# Antibody Fv mutations against flagellar protein FliS

The target is bacterial FliS: MSQTYYEENPAELDRWLRRCDEVLALLDCALRGCHTRSHPVVQESLRESMQCLELASEDIAGRVLGILDFCITESEQGRFDEAAEALADLKESWTEAIASIRRDRNRAANFN

The starting heavy (HC) and light (LC) chains, each numbered sequentially: VH: EVQLVESGGGLVQPGGSLRLSCAASGYNSYLLNMNWVRQAPGKGLEWMGWINILFDVRIYADSVKGRFTFSLDTSKSTAYLQMNSLRAEDTAVYYCARARGKRGFQYWGQGTLVTVSS VL: DIQMTQSPSSLSASVGDRVTITCKASQNINSYLAWYQQKPGKAPKALIYSASSLASGVPYRFSGSGSGTDFTLTISSLQPEDFATYYCQQAYSYPRTFGQGTKVEIK

Structure prediction before any mutation:
Amino acid sequence: MSQTYYEENPAELDRWLRRCDEVLALLDCALRGCHTRSHPVVQESLRESMQCLELASEDIAGRVLGILDFCITESEQGRFDEAAEALADLKESWTEAIASIRRDRNRAANFN
Amino acid sequence: EVQLVESGGGLVQPGGSLRLSCAASGYNSYLLNMNWVRQAPGKGLEWMGWINILFDVRIYADSVKGRFTFSLDTSKSTAYLQMNSLRAEDTAVYYCARARGKRGFQYWGQGTLVTVSS
Amino acid sequence: DIQMTQSPSSLSASVGDRVTITCKASQNINSYLAWYQQKPGKAPKALIYSASSLASGVPYRFSGSGSGTDFTLTISSLQPEDFATYYCQQAYSYPRTFGQGTKVEIK
């Protein structure tokens, strides 16, 4: 969904932001799994995050799912550092985008 | 190792348009975001904005808002800067840069020169 | 928008000197400050992130300190290769903003 849609539907934006926070928490759990070298933790966390995804386009959703699948595969092969690198990059991109959206949401609320 | 390479700079007349490319390589994940920074000759650094395609977020500095457009093609690992209605004051070296959260820009391209003159 | 003010704008120093550059933010940015080095004709290079953390491959003579609004970059013993312009940058909020730069010249 586009940024314009959420500007017109504040309640939907709030619900979506909470879901994005759930994804961030699962990415953190997967990163801890990489640190502890636990493939089951990485797999379970990332598969759960896949069920929570709600992204703007099918193309972007496919790229994110591809990153998550890559991380599961790398952790299965014992390459936890490779998985952690990709997860950290995704988490940072996710965090920055959400912070930007929250800032714009707060500015829009001040016009009411 | 992450590498960023800008291209597409050159000489253009005022009022003209130009598209810059920033090709990224050296990591196993997809390119999802990019910052753009420019530097006029003999001057300091100016952040121009940022794109994050995960949530279709684009932030532009006031100096370029309405004239510049960011895009990103994940299949080519390439970010683009479309510049329209160019002015002499847009003459600068244009960089793409990747941040790591709130750590600032850890990766920079070599820059591409855009000259806007009659 | 957060304004970043560097001081001095330029300086001349001898090899071996201790060099101090300051950067002031117009509002609290916690420790979300980066320092860059830029040599003529080159892209900026990260020196310091998070106010005091040294970027990979940066010599130990470089150090950063400060939090809140007042920040300092120190070169403990200036070397000939440190001739460059130095920029601070806040990474606290958008828009990201840079200081105006400090040109360090070797006497």
């Amino acid at each position: 969904m586009s940024q314009t849609y959420y500007e017109e539907n504040p309640a939907e934006l709030d619900r979506w932001l909470r879901r994005c926070d759930e994804v961030l928490a699962l990415l953190d759990c997967a990163l801890r799994g990489c640190h502890t070298r636990s493939h089951p933790v990485v797999q379970e966390s990332l598969r759960e995050s896949m069920q929570c995804l709600e992204l703007a386009s099918e193309d972007i959703a496919g790229r994110v799912l591809g990153i998550l699948d890559f991380c599961i595969t790398e952790s299965e092969q014992g390459r936890f550092d490779e998985a952690a690198e990709a997860l950290a990059d995704l988490k940072e991109s996710w965090t920055e985008a959400i912070a930007s959206i929250r800032r714009d949401r707060n500015r829009a609320a001040n016009f009411n | 190792e992450v590498q960023l390479v800008e291209s597409g700079g050159g000489l253009v007349q005022p009022g003209g348009s130009l598209r810059l490319s920033c090709a990224a390589s050296g990591y196993n994940s997809y390119l999802l975001n990019m910052n753009w920074v420019r530097q006029a000759p003999g001057k300091g650094l100016e952040w121009m904005g940022w794109i994050n395609i995960l949530f279709d977020v684009r932030i532009y500095a006031d100096s370029v808002k309405g004239r510049f457009t960011f895009s990103l093609d994940t299949s080519k690992s390439t970010a683009y800067l479309q510049m329209n209605s160019l002015r002499a004051e847009d003459t600068a070296v244009y960089y793409c840069a990747r941040a790591r959260g709130k750590r600032g820009f850890q990766y920079w391209g070599q820059g591409t020169l855009v000259t806007v003159s009659s | 928008d957060i304004q970043m003010t560097q001081s001095p704008s330029s300086l001349s120093a001898s090899v071996g000197d201790r060099v101090t550059i300051t950067c002031k933010a117009s509002q609290n940015i916690n420790s979300y400050l980066a320092w860059y080095q830029q040599k003529p004709g080159k892209a900026p290079k990260a020196l310091i992130y998070s106010a005091s953390s040294l970027a990979s491959g940066v010599p130990y003579r470089f150090s950063g300190s400060g939090s809140g609004t007042d920040f300092t970059l120190t070169i403990s013993s200036l070397q000939p290769e440190d001739f460059a312009t130095y920029y601070c940058q806040q990474a606290y909020s958008y828009p990201r903003t840079f200081g105006q730069g400090t040109k360090v010249e070797i006497k």

All structures and binding effects here are computed estimates that would need experimental confirmation.

## HC N52Y and L54A

The binder is changed by HC N52Y and L54A, with no net effect on predicted binding. In CDR-H2, HC Tyr52 trades a hydrogen bond to the backbone of target Ser93 for packing against Ser93, Trp94 and Ala97 (residues without HC or LC are the target's). HC Ala54 gives up leucine's contacts with Leu90, Ser93 and Trp94, so the ring may compensate for the shortened neighbor. The starting design remains the incumbent, the best so far.

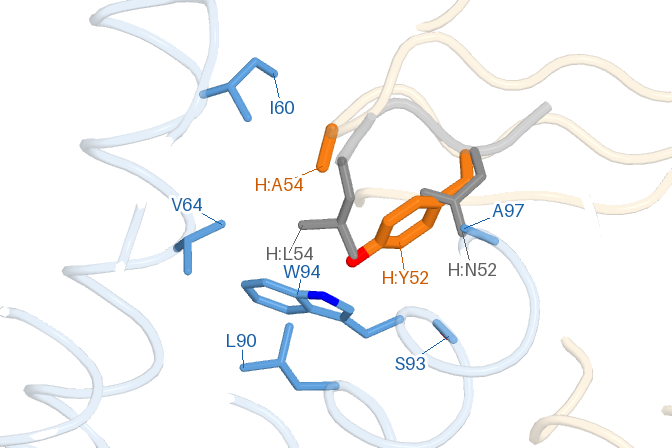
HC N52Y and L54A near Leu90, Ser93, Trp94 and Ala97, with old side chains gray, new ones orange and target residues blue. In every panel, a dashed line is a polar contact in that particular model; the text goes by what most predictions agree on, which may be fewer bonds.

## HC N33Q, V57N and R98H

With HC N33Q, V57N and R98H, modelled binding holds steady, and the incumbent stays. The hydrogen bond from HC 33 to Ser93 and the salt bridge from HC 98 to Asp89 disappear. HC Asn57 exchanges packing on Ile101 for hydrogen bonds to Ser100 and the Ala97 backbone, while HC Lys102 pairs with Glu96. Gains and losses plausibly cancel.

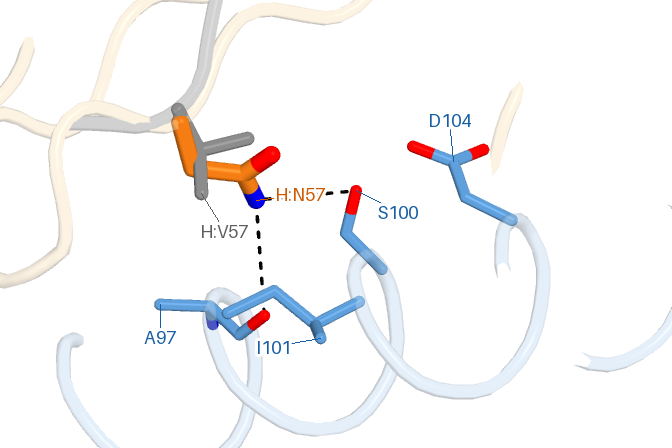
HC V57N beside Ala97, Ser100 and Ile101.

## HC L54V and F55A, LC Y94W

After HC L54V, HC F55A and LC Y94W, predicted binding deteriorates sharply, and the mutant is dropped. It has no reliable placement on FliS. In the incumbent, HC Phe55 fills a hydrophobic patch including Trp16, Trp94 and Ile98. Removing that ring is a likely cause, though the other mutations may contribute.

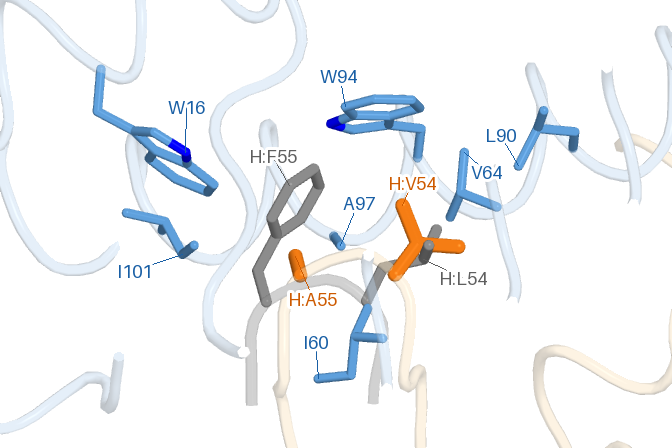
HC L54V and F55A with Trp16, Leu90, Trp94 and Ile101.

## HC L54R and V57T

The HC L54R, V57T mutant has far lower predicted affinity than the incumbent and is discarded. Its position on the target is uncertain. The original side chains cover Leu90, Trp94 and Ile101, a nonpolar surface that probably accommodates arginine's charge poorly and offers threonine's hydroxyl little.

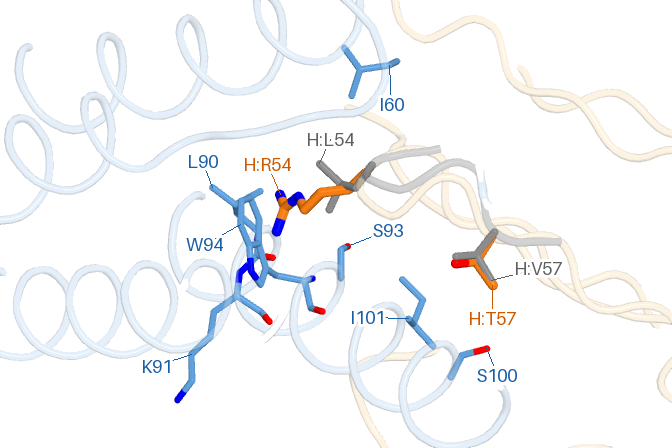
HC L54R and V57T, overlaid on the incumbent's pose, near Leu90, Trp94 and Ile101.

## HC F55M

Were the binder to take on HC F55M, predicted binding would be essentially unchanged. Methionine keeps the contacts with Trp16, Trp94, Ala97, Ile98 and Ile101, losing Cys20 and Leu55 but reaching Met1. Nonpolar bulk seems to matter more here than aromaticity. The incumbent keeps phenylalanine.

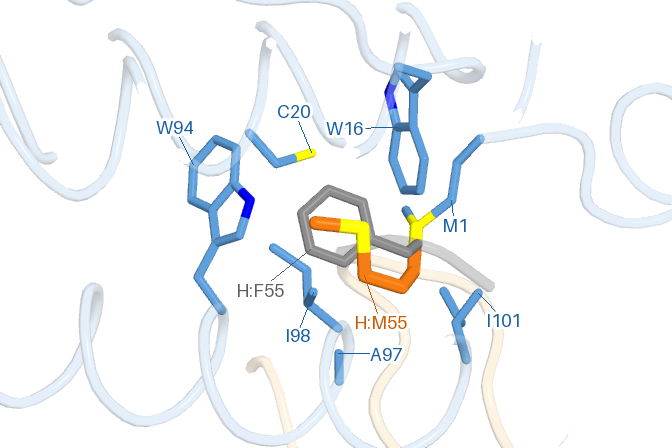
HC F55M among Met1, Trp16, Trp94 and Ile98.

## HC S29D, N52L and R100E

The mutations HC S29D, N52L and R100E impair predicted binding and are not kept. HC Asp29 gains a backbone hydrogen bond with Arg63, but HC Leu52, now against Glu96 and Ala97, loses its bond to Ser93, as does HC Asn33. HC Glu100 also brings negative charge near Glu92, which may be repulsive.

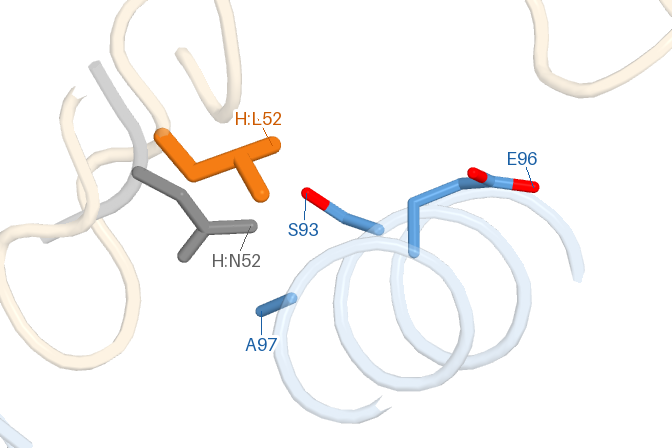
HC N52L beside Ser93, Glu96 and Ala97.

## HC Y30F and N33D

With HC Y30F and N33D in CDR-H1, modelled binding improves, making this mutant the incumbent. Without its hydroxyl, the HC 30 ring shifts from Gly66 to Arg63 while staying against Ile67. HC Asp33 still hydrogen-bonds to Ser93, and HC Lys102 gains a salt bridge with Glu96. Either mutation could be responsible.

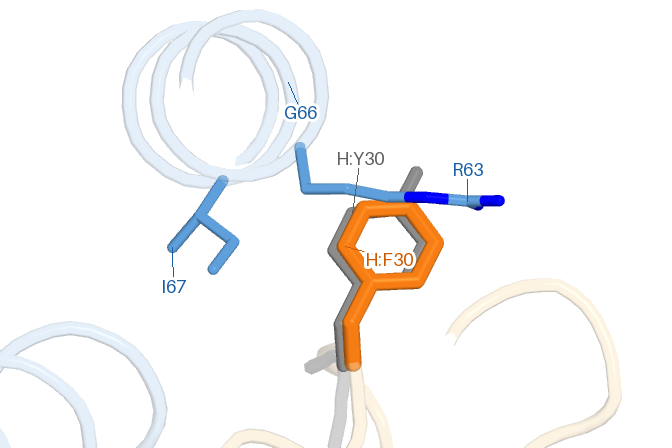
HC Y30F with Arg63, Gly66 and Ile67.

## HC W50N

After HC W50N, predicted binding deteriorates, so tryptophan stays. The indole lies against Glu96 and Ala97, whereas the small asparagine makes no lasting target contact. HC Asn52 also loses a hydrogen bond to Ser93, suggesting that the ring helps position its neighbor.

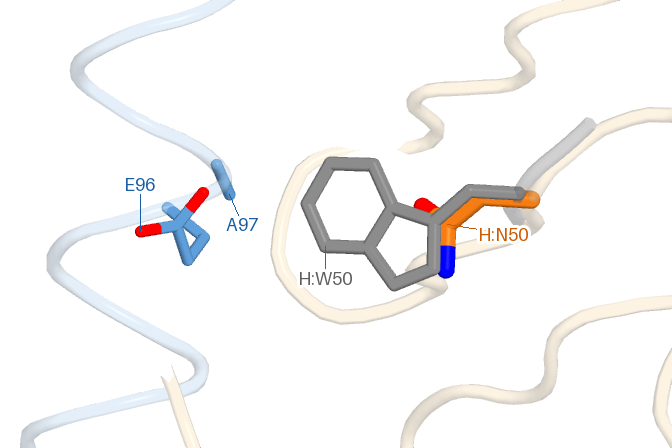
HC W50N next to Glu96 and Ala97.

## HC N52R and R103Q

For the HC N52R, R103Q mutant, computed affinity falls far below the incumbent's, and it is set aside. No dependable complex emerges. HC Arg103 only grazes Glu92 in the incumbent, while HC Asn52 bonds to Ser93 and rests on Ala97. A long, charged arginine in that close fit is the likelier problem.

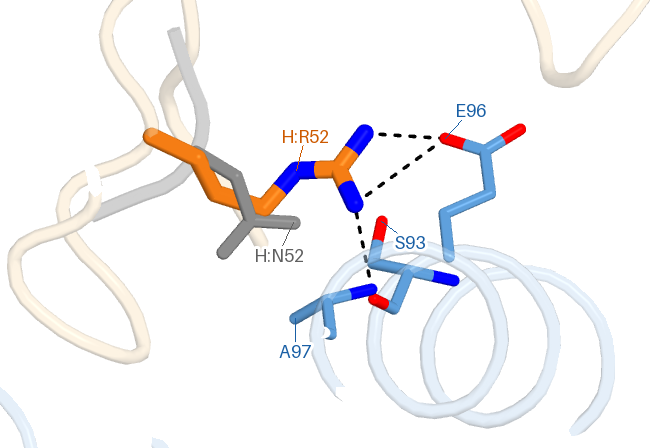
HC N52R with Ser93, Glu96 and Ala97.

## HC L32Y

Giving the binder HC L32Y improves predicted binding, and the mutant becomes the incumbent. Leucine only brushes Ile67, Leu90 and Ser93. Tyrosine packs against Leu90 and Ser93 and hydrogen-bonds to Asp89 and the Leu90 backbone, apparently suiting a site both nonpolar and polar. Nearby, HC Leu54 leaves Ser93 and Trp94 and forms a backbone-to-backbone hydrogen bond with Ala56.

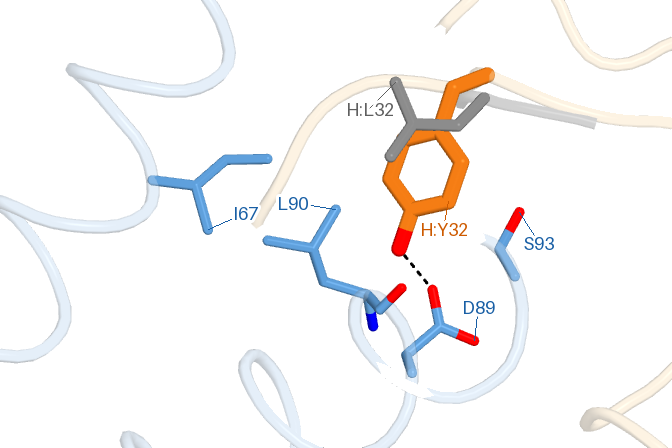
HC L32Y among Ile67, Asp89, Leu90 and Ser93.

## HC F30Y and Y32L

The binder is changed by HC F30Y and Y32L, and a large predicted impairment follows. These reversions remove the HC 32 hydrogen bonds and the HC 30 packing against Arg63, Val64 and Ile67. The salt bridge between HC Arg100 and Glu92 also goes. The result supports the incumbent's aromatic pair, which stays.

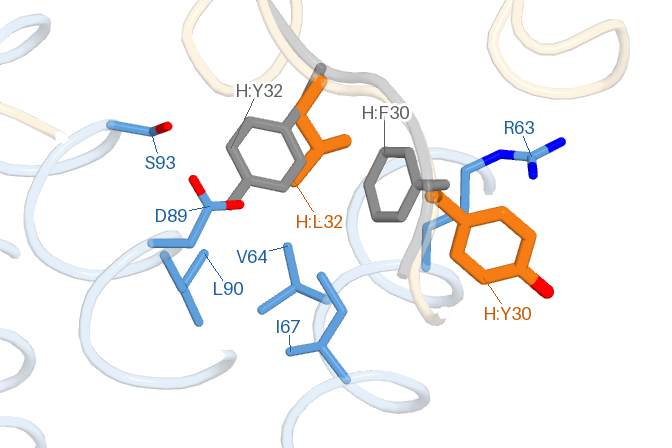
HC F30Y and Y32L near Arg63, Ile67, Asp89 and Leu90.

## HC N52E, I53Y and K102H

With HC N52E, I53Y and K102H, modelled binding deteriorates greatly, and none is retained. HC Glu52 keeps Ala97 but loses the Ser93 hydrogen bond, HC Tyr53 moves from Ile60 to Arg63, and HC His102 abandons the Glu96 salt bridge. HC Tyr32 also releases Asp89. The polar losses together probably outweigh the new packing.

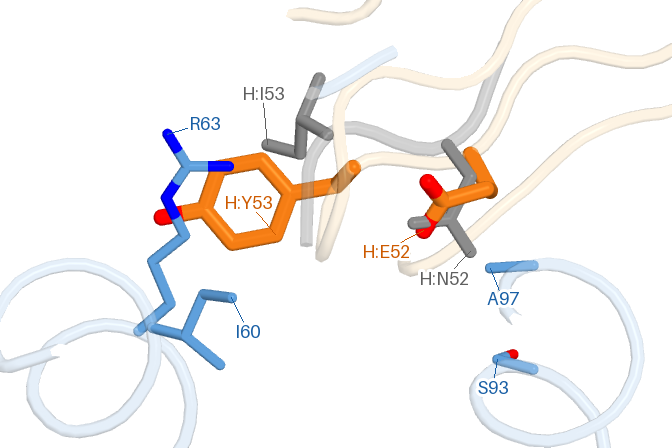
HC N52E and I53Y with Ile60, Arg63, Ser93 and Ala97.

## HC D33P

After HC D33P, predicted binding deteriorates markedly, so aspartate stays. Proline cannot preserve the Ser93 hydrogen bond, but glutamine lost it too in a mutant that held steady. Backbone distortion is therefore a plausible addition: HC Ser29 and Phe30 leave Ile67, and HC Tyr32 loses its bond to Leu90.

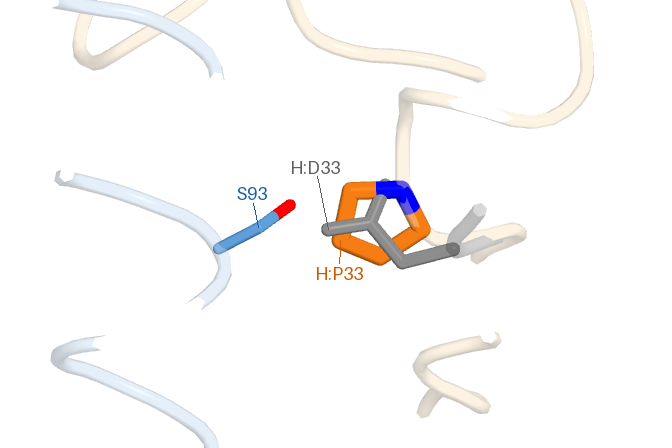
HC D33P beside Ser93.

## HC I53L, LC A55Q and Y94F

The mutant carrying HC I53L, LC A55Q and LC Y94F has higher predicted affinity and becomes the incumbent. HC 53 still packs against Ile60, LC 55 remains off the target, and LC 94 stays marginal near Glu96. The gain may be indirect, since HC Leu54 now contacts Leu90 and Trp94, and HC Arg100 meets Asp89. No single mutation can be credited.

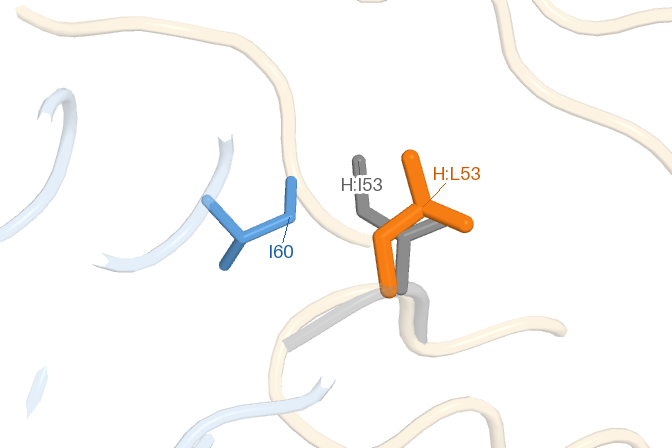
HC I53L beside Ile60.

## HC Q106D and LC A91L

Were the binder to adopt HC Q106D and LC A91L, a large loss of binding would be expected, so the incumbent stands. Neither position has steady target contact before or after, so direct contacts do not explain this. An internal shift may be responsible, as CDR-H1 loses contacts with Val64, Ile67 and Asp89.

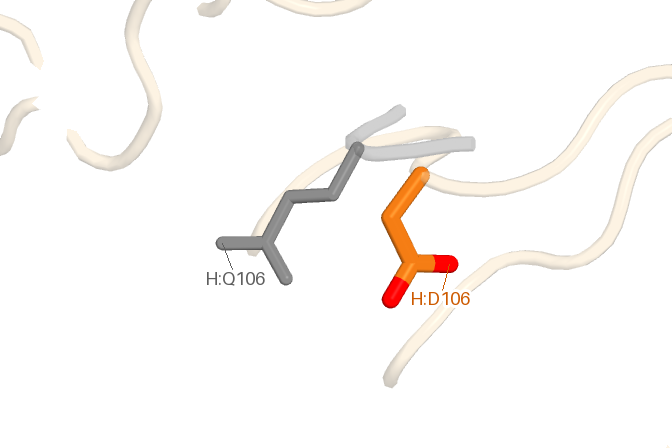
HC Q106D, with no target residue near enough to draw.

## What FliS asks of a binder

The best design carries HC Y30F, L32Y, N33D and I53L with LC A55Q and Y94F. Its modelled interface is well defined, and its predicted binding far exceeds the starting design's.

Final sequences: VH: EVQLVESGGGLVQPGGSLRLSCAASGYNSFLYDMNWVRQAPGKGLEWMGWINLLFDVRIYADSVKGRFTFSLDTSKSTAYLQMNSLRAEDTAVYYCARARGKRGFQYWGQGTLVTVSS VL: DIQMTQSPSSLSASVGDRVTITCKASQNINSYLAWYQQKPGKAPKALIYSASSLQSGVPYRFSGSGSGTDFTLTISSLQPEDFATYYCQQAYSFPRTFGQGTKVEIK

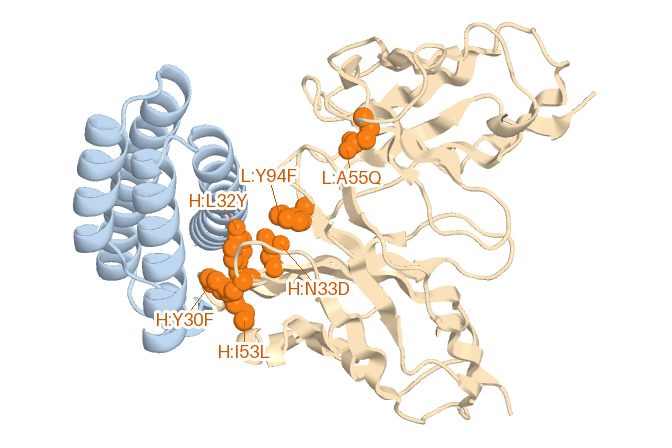
The final complex, with FliS pale blue, the binder pale orange and side chains that differ from the start as orange spheres.

The predictions favor a heavy-chain grip on the target's helices. CDR-H2 supplies nonpolar bulk: tryptophan at HC 50 against Glu96 and Ala97, leucines at HC 53 and 54 against Ile60, Leu90 and Trp94, and phenylalanine or methionine at HC 55 in the Trp16 patch. In CDR-H1, tyrosine at HC 32 is the clearest single gain, alongside phenylalanine at HC 30.

They also favor short hydrogen-bonding side chains at HC 33 and 52 for Ser93, although tyrosine at HC 52 is tolerated with alanine at HC 54. In the final model, HC Arg98, HC Arg100, HC Lys102 and LC Arg96 complement acidic Glu85, Asp89 and Glu96.

The predictions argue against proline at HC 33 and asparagine at HC 50. Evidence from combined mutations also discourages charge at HC 52 or 54, alanine at HC 55, and the assumption that positions off the interface can change freely.